# Binder edits at the surface of Gp37

The target is the Gp37 protein from Microbacteriaceae.

Target sequence: MADPVSQEVELKRALAQYLHDQQVGVYKAGTIPYTATERGIFTNGPDLPTTLDNCIVLTSRRPIPEGRSNLVFPIDILSRVKGNRIAAGNLAGFIFDALDHKEGVPPGMHISWAWEFSRLDYSADSNGRTASIQTFYFRGRRRGA

Starting minibinder sequence: SYREIMQEAFDKLSEAKTLDEVREIFKEYLKDPSVTARDIFYLAIIAANFPYSSIEAIYNEFQ

Computed backbone of the complex, before any changes:
């Protein structure tokens, strides 16, 4: 018997699909591997490949109650790119444009409002990979409320 | 500063060759009260030198 999927897990998966649909990255459900040229989106599932230079990782924090009817869902978006003219900052900007001050994003999750809470940018490591960590809050209706 | 500390941690995590080195990085940087285990965990994930499950196991040692 499989455990039920929580609202926060469903939200994270829907967010991964939305970012794919917005052409921010590539999301493949299940165990389908990403190619070296794809910016793969990972949701805490399979181990992150060590050879993949460009990727996005979604991780959830505990939802924050807002009254009886709403939750605020914090999702941390960890991004990494190989350096050239397109850097982690550009990817973080694309993520921001897709999510900040948006209503109904991701679709189908009863999210009323989404916004960037914080962003931390890191300089390239010795492998030329640059990173950003962004926290987005998603305000939505508590399931069953 | 916090940012300099965290950038140093990221650089070290990117160069780590063993999970023991990752564990020692957690120990070293968690001495600073402004640094949380989650901070180091996220940097270790994005450095991506080790499987997520291995990094998570180390993170759980510091919870």
């Amino acid at each position: 018997m499989a455990d039920p999927v929580s609202q926060e897990v469903e939200l994270k998966r829907a967010l991964a699909q939305y970012l794919h649909d917005q052409q921010v990255g590539v999301y493949k459900a299940g165990t389908i591997p990403y190619t070296a040229t794809e910016r793969g989106i990972f949701t805490n599932g399979p181990d992150l490949p060590t050879t993949l230079d460009n990727c996005i990782v979604l991780t959830s924090r505990r939802p924050i109650p807002e009254g009886r009817s709403n939750l605020v869902f914090p999702i941390d978006i960890l991004s990494r790119v190989k350096g050239n003219r397109i850097a982690a900052g550009n990817l973080a900007g694309f993520i921001f444009d897709a999510l900040d001050h948006k209503e109904g994003v991701p679709p189908g999750m009863h999210i009323s409002w989404a916004w960037e809470f914080s962003r931390l940018d890191y300089s390239a490591d010795s492998n030329g990979r640059t990173a950003s960590i962004q926290t987005f809050y998603f305000r939505g209706r508590r399931r069953g409320a | 500063s916090y940012r300099e500390i965290m950038q140093e941690a990221f650089d070290k995590l990117s160069e780590a060759k063993t999970l023991d080195e990752v564990r020692e990085i957690f120990k070293e940087y968690l001495k600073d009260p402004s640094v949380t285990a989650r901070d180091i965990f996220y940097l270790a994930i994005i450095a991506a030198n080790f499987p997520y499950s291995s990094i998570e196991a180390i993170y759980n040692e510091f919870q």

All structures and binding outcomes here are computed predictions, not measurements.

## Helices 1 and 3 against the target's strands and loops

Binder Ser14, in helix 1, lies against target Asp125 and hydrogen-bonds to it. What does p.Ser14Arg do to the starting design?

Result: The edit is predicted to impair binding severely, and the variant cannot be placed reliably on the target. Although arginine could pair with aspartate, it is probably too long for a spot where serine already reaches. The starting design remains the running best.

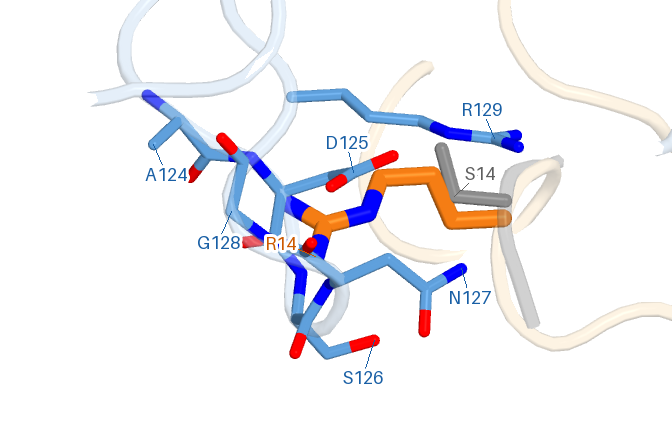
The p.Ser14Arg variant overlaid on the earlier pose near target Asp125 and Ser126, with the old side chain gray, the new one orange and target residues blue. Each close-up shows one of several predicted models, with close polar atoms joined by dashes; only those that persist from model to model count as bonds in the text.

Binder Arg3 hydrogen-bonds to the backbone of target Asp121. Binder Ile46, in helix 3, rests on target Leu78, Ser79, Arg80 and Ala131, and its backbone hydrogen-bonds to Arg80. How do p.Arg3Glu and p.Ile46Val fare together?

Result: The pair is predicted to destabilize the complex and is dropped. No dependable binding arrangement emerges. Glutamate cannot donate arginine's hydrogen bond and valine fills less space, so either edit could be responsible.

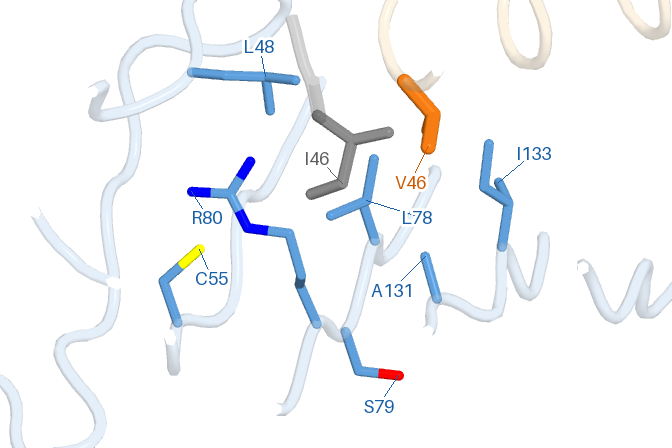
The p.Ile46Val edit beside target Leu78, Ser79, Arg80 and Ala131.

Binder Tyr42, in helix 3, contacts target Thr59, Asp76, Leu78 and Ile133, with a hydrogen bond to Asp76. What follows from p.Tyr42Leu?

Result: This variant is predicted to improve binding and becomes the running best. Leu42 still meets target Asp76, Leu78 and Ile133, while binder Arg38 gains a salt bridge to Asp76 and a hydrogen bond to the backbone of target Ser60. Leucine may preserve the hydrophobic packing while freeing the aspartate for a charged partner.

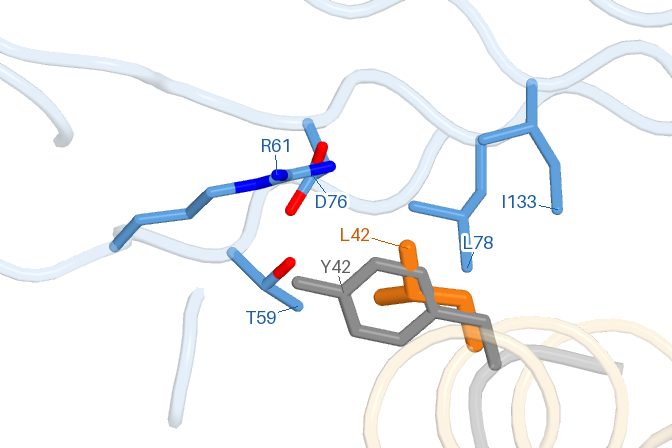
The p.Tyr42Leu edit among target Thr59, Asp76, Leu78 and Ile133.

Binder Ala47, at the end of helix 3, only grazes target Arg80. How does p.Ala47Gly compare?

Result: Predicted binding is essentially unchanged, and alanine stays. Glycine makes no lasting contact with the target, which suggests that the methyl group contributes little.

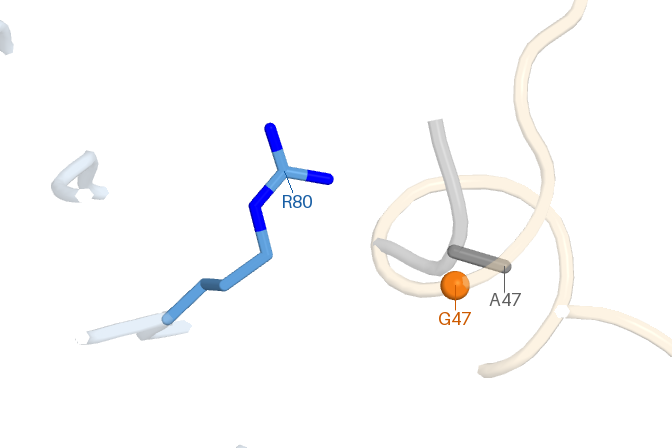
The p.Ala47Gly edit next to target Arg80.

In the running best, binder Ile46 still covers target Leu78, Ser79, Arg80 and Ala131. What is the effect of p.Ile46Asn?

Result: Asparagine is predicted to destabilize the complex greatly and is not kept. The model finds no trustworthy pose. A polar amide is probably a poor replacement on this largely nonpolar patch, where it would shed water without finding good hydrogen-bond partners.

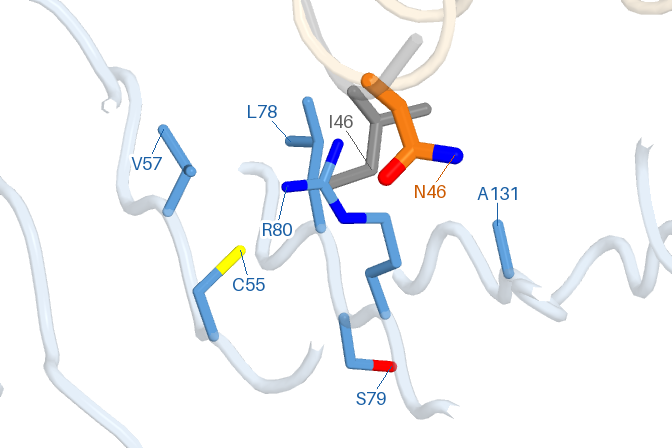
The p.Ile46Asn variant superimposed on the earlier pose, near target Val57, Leu78, Arg80 and Ala131.

Binder Leu43, in helix 3, nestles against target Tyr122 and Ile133. What happens with p.Leu43Tyr?

Result: The edit is predicted to impair binding sharply, so leucine stays. The binder's placement becomes uncertain, perhaps because a rigid, bulky ring cannot fit between the helix and these target side chains.

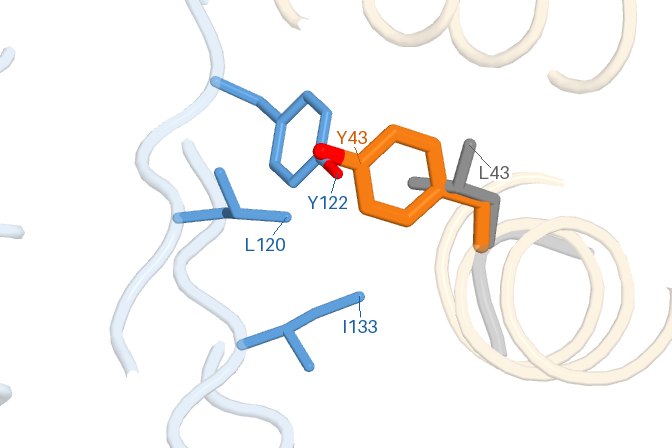
The p.Leu43Tyr variant laid over the earlier pose, with target Leu120, Tyr122 and Ile133.

Binder Glu15, in helix 1, brushes target Ser126, while binder Leu42 sits on target Asp76, Leu78 and Ile133. What comes of combining p.Glu15His and p.Leu42Tyr?

Result: Together they are predicted to impair binding, and neither is carried forward. His15 contacts and hydrogen-bonds to target Ser126, and Tyr42 recovers its earlier contacts, but binder Arg38 loses its bonds to target Ser60 and Asp76. Given the earlier comparison at position 42 alone, tyrosine is the likelier cause, apparently competing with Arg38 for the aspartate.

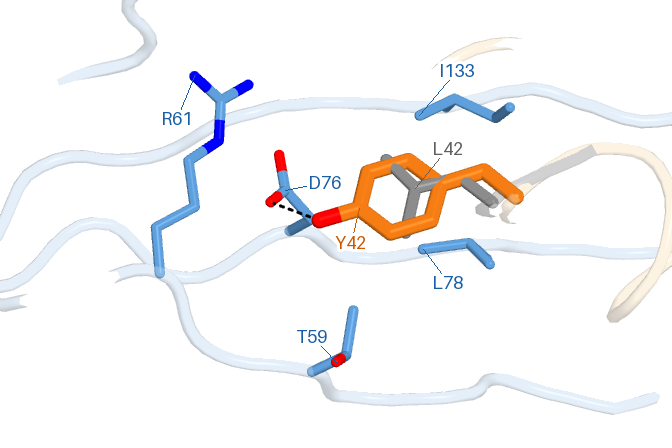
The p.Leu42Tyr edit facing target Thr59, Asp76, Leu78 and Ile133.

## Helix 3 and the loop that follows it

Binder Asn49, in the loop after helix 3, makes only glancing contact with target Thr50. Where does p.Asn49Ser leave the design?

Result: Serine is predicted to destabilize the complex severely, and asparagine is retained. No reliable pose is found. The faint original contact does not explain this, though asparagine may help shape the loop.

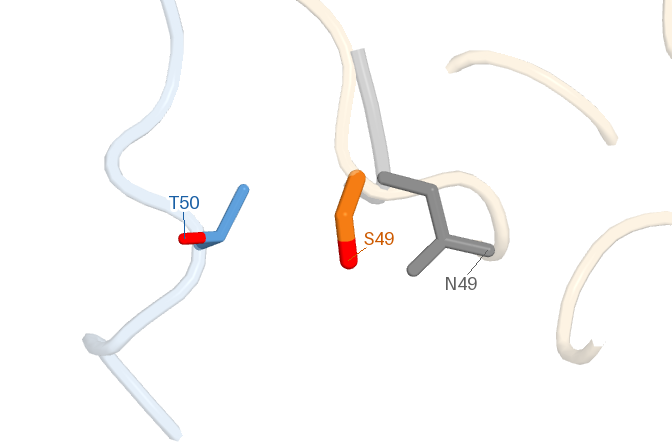
The p.Asn49Ser variant overlaid on the earlier pose beside target Thr50.

Binder Ile46 combines packing on target Leu78, Ser79, Arg80 and Ala131 with a backbone hydrogen bond to Arg80. How does p.Ile46Ala fare?

Result: It is predicted to impair binding and is set aside. Ala46 keeps only the Leu78 contact and the backbone bond. Binder Phe10 also parts from target Ala131, binder Leu42 from target Leu78, and the backbone of binder Tyr52 from target Asp47. Isoleucine's bulk thus seems to seat the wider interface, although a small nonpolar residue is tolerated better than asparagine.

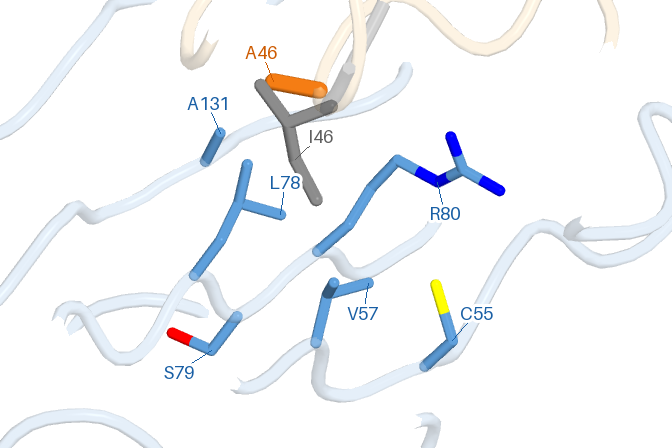
The p.Ile46Ala edit opposite target Leu78, Ser79, Arg80 and Ala131.

Binder Glu15 lightly touches target Ser126. Binder Arg38, in helix 3, bonds to target Asp76 and the Ser60 backbone, and lies against target Arg61 despite their like charges. What do p.Glu15Lys and p.Arg38Gly do together?

Result: The combination is predicted to impair binding greatly, leaving the running best as it was. The variant has no dependable pose. Glycine removes the salt-bridging side chain and may loosen the helix, but a contribution from Lys15 cannot be excluded.

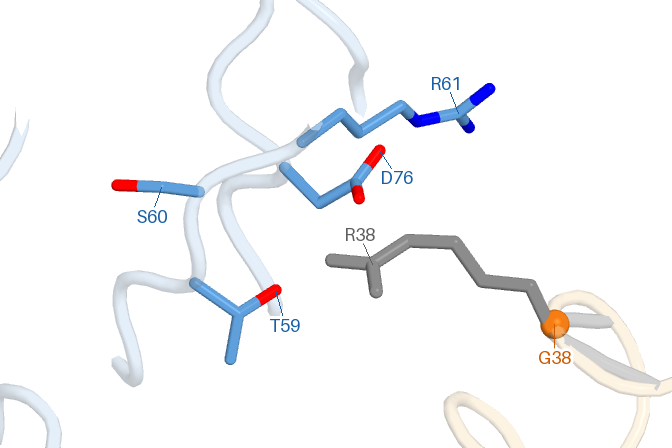
The p.Arg38Gly edit superimposed on the earlier pose, near target Ser60, Arg61 and Asp76.

Binder Ala48, the first loop residue after helix 3, leans on target Leu48. What is the outcome of p.Ala48Gly?

Result: Glycine is predicted to stabilize the complex and joins Leu42 in the running best. It only skims target Thr50 and Arg80, but the backbone of binder Ala47 regains a hydrogen bond to Arg80 that the starting design has. Glycine's conformational freedom may let the end of the helix settle into place.

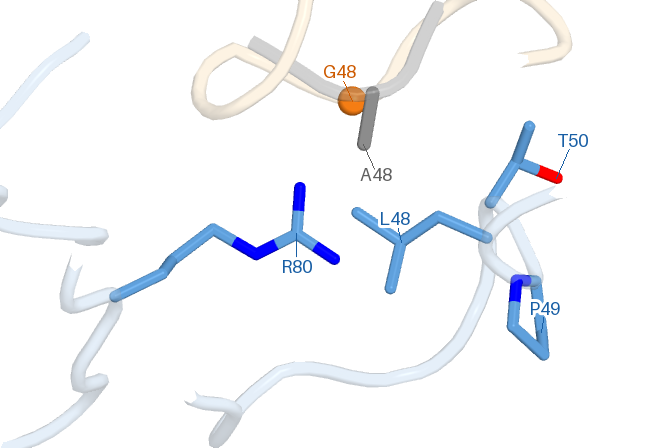
The p.Ala48Gly edit near target Leu48, Pro49, Thr50 and Arg80.

## Around target Tyr122 and the nearby strands

Binder Leu43 continues to contact target Tyr122 and Ile133. How does the running best respond to p.Leu43Met?

Result: Binding is predicted to stay about level, and leucine is kept. Met43 touches target Tyr122 but not Ile133. Binder Met6 loses its contact with Tyr122, and binder Ser14 lets go of target Asp125. These losses do not account for the neutral outcome, but flexible methionine may adapt to a space that tyrosine cannot fit.

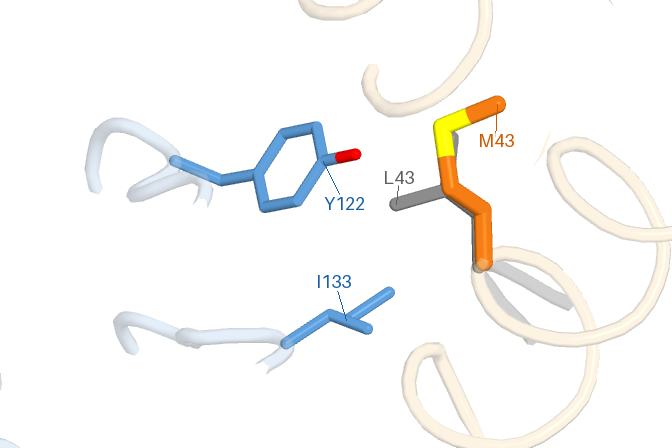
The p.Leu43Met edit against target Tyr122 and Ile133.

In helix 1, binder Tyr2 scarcely reaches target Leu120, and binder Met6 rests on target Leu120 and Tyr122. What follows from p.Tyr2Asp with p.Met6Lys?

Result: The pair is predicted to improve binding, and both edits enter the running best. Asp2 has no persistent target contact, while Lys6 lies against Tyr122. Lysine may offer its hydrocarbon stem to the ring while keeping its charge in water, though this variant alone cannot separate the edits.

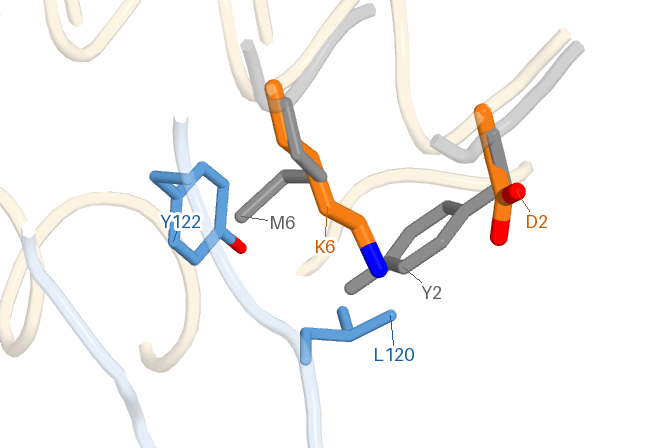
The p.Met6Lys and p.Tyr2Asp edits near target Leu120 and Tyr122.

Binder Ala47 now hydrogen-bonds through its backbone to target Arg80. What does p.Ala47Val do?

Result: The complex is predicted to be about as stable as before, so alanine remains. Valine makes the same backbone bond. With glycine also neutral earlier, the choice among these small side chains seems to matter little.

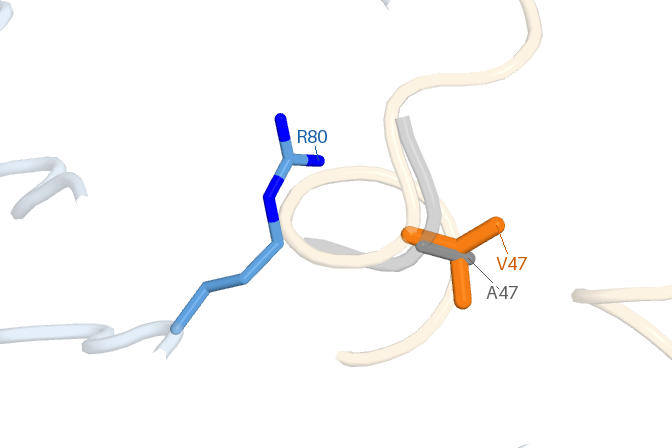
The p.Ala47Val edit alongside target Arg80.

Binder Lys6 lies against target Tyr122. What happens with p.Lys6Met while binder Asp2 stays in place?

Result: This reversal is predicted to destabilize the complex greatly, and lysine is kept. Methionine still contacts Tyr122, while binder Tyr52, in helix 4, loses contact with target Gly45. The comparison points to Lys6 as the source of the earlier pair's gain, at least alongside Asp2. The contacts hardly explain so large an effect; attraction between Asp2 and Lys6, a helical turn apart, might steady helix 1.

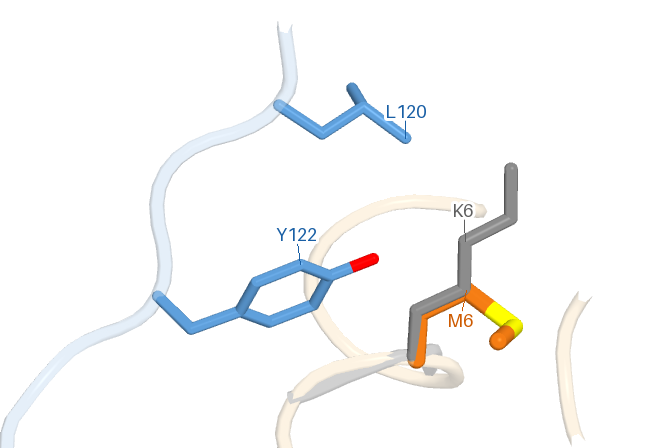
The p.Lys6Met edit beside target Leu120 and Tyr122.

Binder Arg3 hydrogen-bonds to the backbone of target Asp121. Binder Gln7, also in helix 1, touches target Tyr122 and Ser123 and hydrogen-bonds to the Ser123 backbone. How do p.Arg3Glu and p.Gln7Asp fare?

Result: They are predicted to impair binding severely and are discarded. The binder cannot be positioned with confidence. Carboxylates cannot donate hydrogen bonds to the target backbone and may be repelled by target Asp121 and Asp125. Neither edit is tested alone, so their shares are unknown.

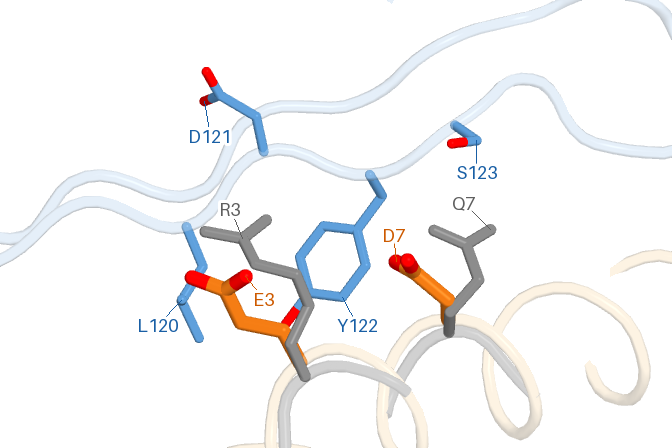
The p.Gln7Asp and p.Arg3Glu edits overlaid on the earlier pose, along target Asp121, Tyr122 and Ser123.

Binder Leu42 sits against target Asp76, Leu78 and Ile133. What is the effect of p.Leu42Asp?

Result: Aspartate is predicted to destabilize the complex drastically, so leucine stays. No credible pose emerges. The likely reason is that a negative charge lands beside target Asp76 and on hydrophobic side chains that cannot solvate it.

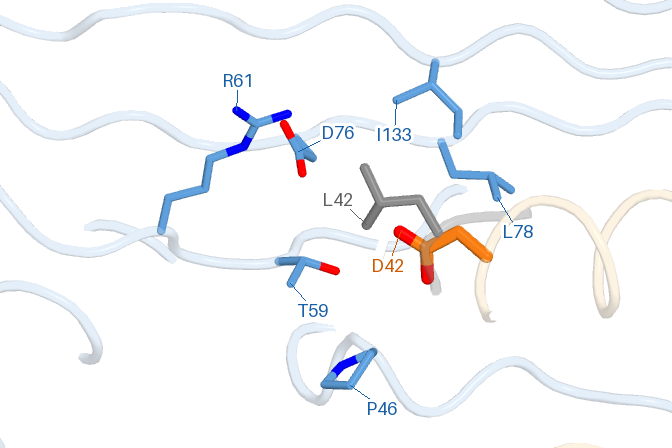
The p.Leu42Asp edit among target Arg61, Asp76, Leu78 and Ile133.

## The interface as a whole

The best design overall carries p.Tyr2Asp, p.Met6Lys, p.Tyr42Leu and p.Ala48Gly. Together these are predicted to improve binding greatly over the start, and the interface is modelled with confidence.

Final sequence: SDREIKQEAFDKLSEAKTLDEVREIFKEYLKDPSVTARDIFLLAIIAGNFPYSSIEAIYNEFQ

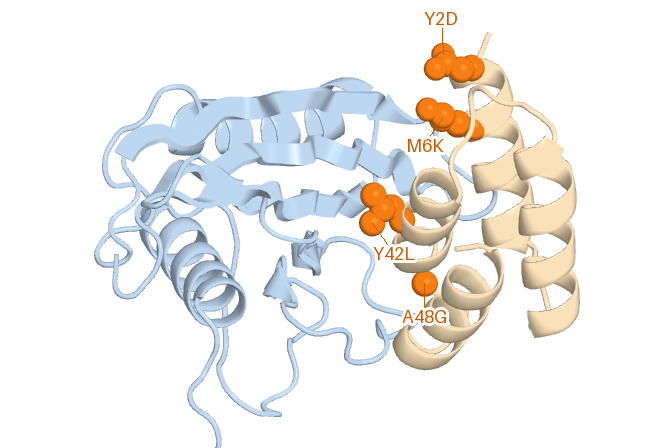
The whole final complex, with the target pale blue, the binder pale orange and side chains that differ from the start as orange spheres.

The predictions favor a hydrophobic center on binder helix 3, with Leu42, Leu43, Ile45 and Ile46 covering target Leu78, Tyr122 and Ile133. Position 42 does best with leucine, which appears to leave target Asp76 available to binder Arg38. Position 43 accepts leucine or methionine, and position 46 prefers the full bulk of isoleucine.

Along helix 1, the favored design has Lys6, accompanied by Asp2, and places both that lysine and Phe10 against target Tyr122. Binder Arg3 and Gln7 offer hydrogen bonds to the target backbone, and small, polar Ser14 meets target Asp125. In the binder's loop, the predictions favor Gly48 and Asn49, flanked by backbone bonds from Ala47 to target Arg80 and from Tyr52 to target Asp47.

On the binder, the predictions disfavor arginine at 14, tyrosine at 42 or 43, aspartate at 42, a small or polar residue at 46, serine at 49, and methionine at 6 alongside Asp2. Acidic residues at 3 and 7 and glycine at 38 also look unfavorable, though that evidence comes only from paired edits.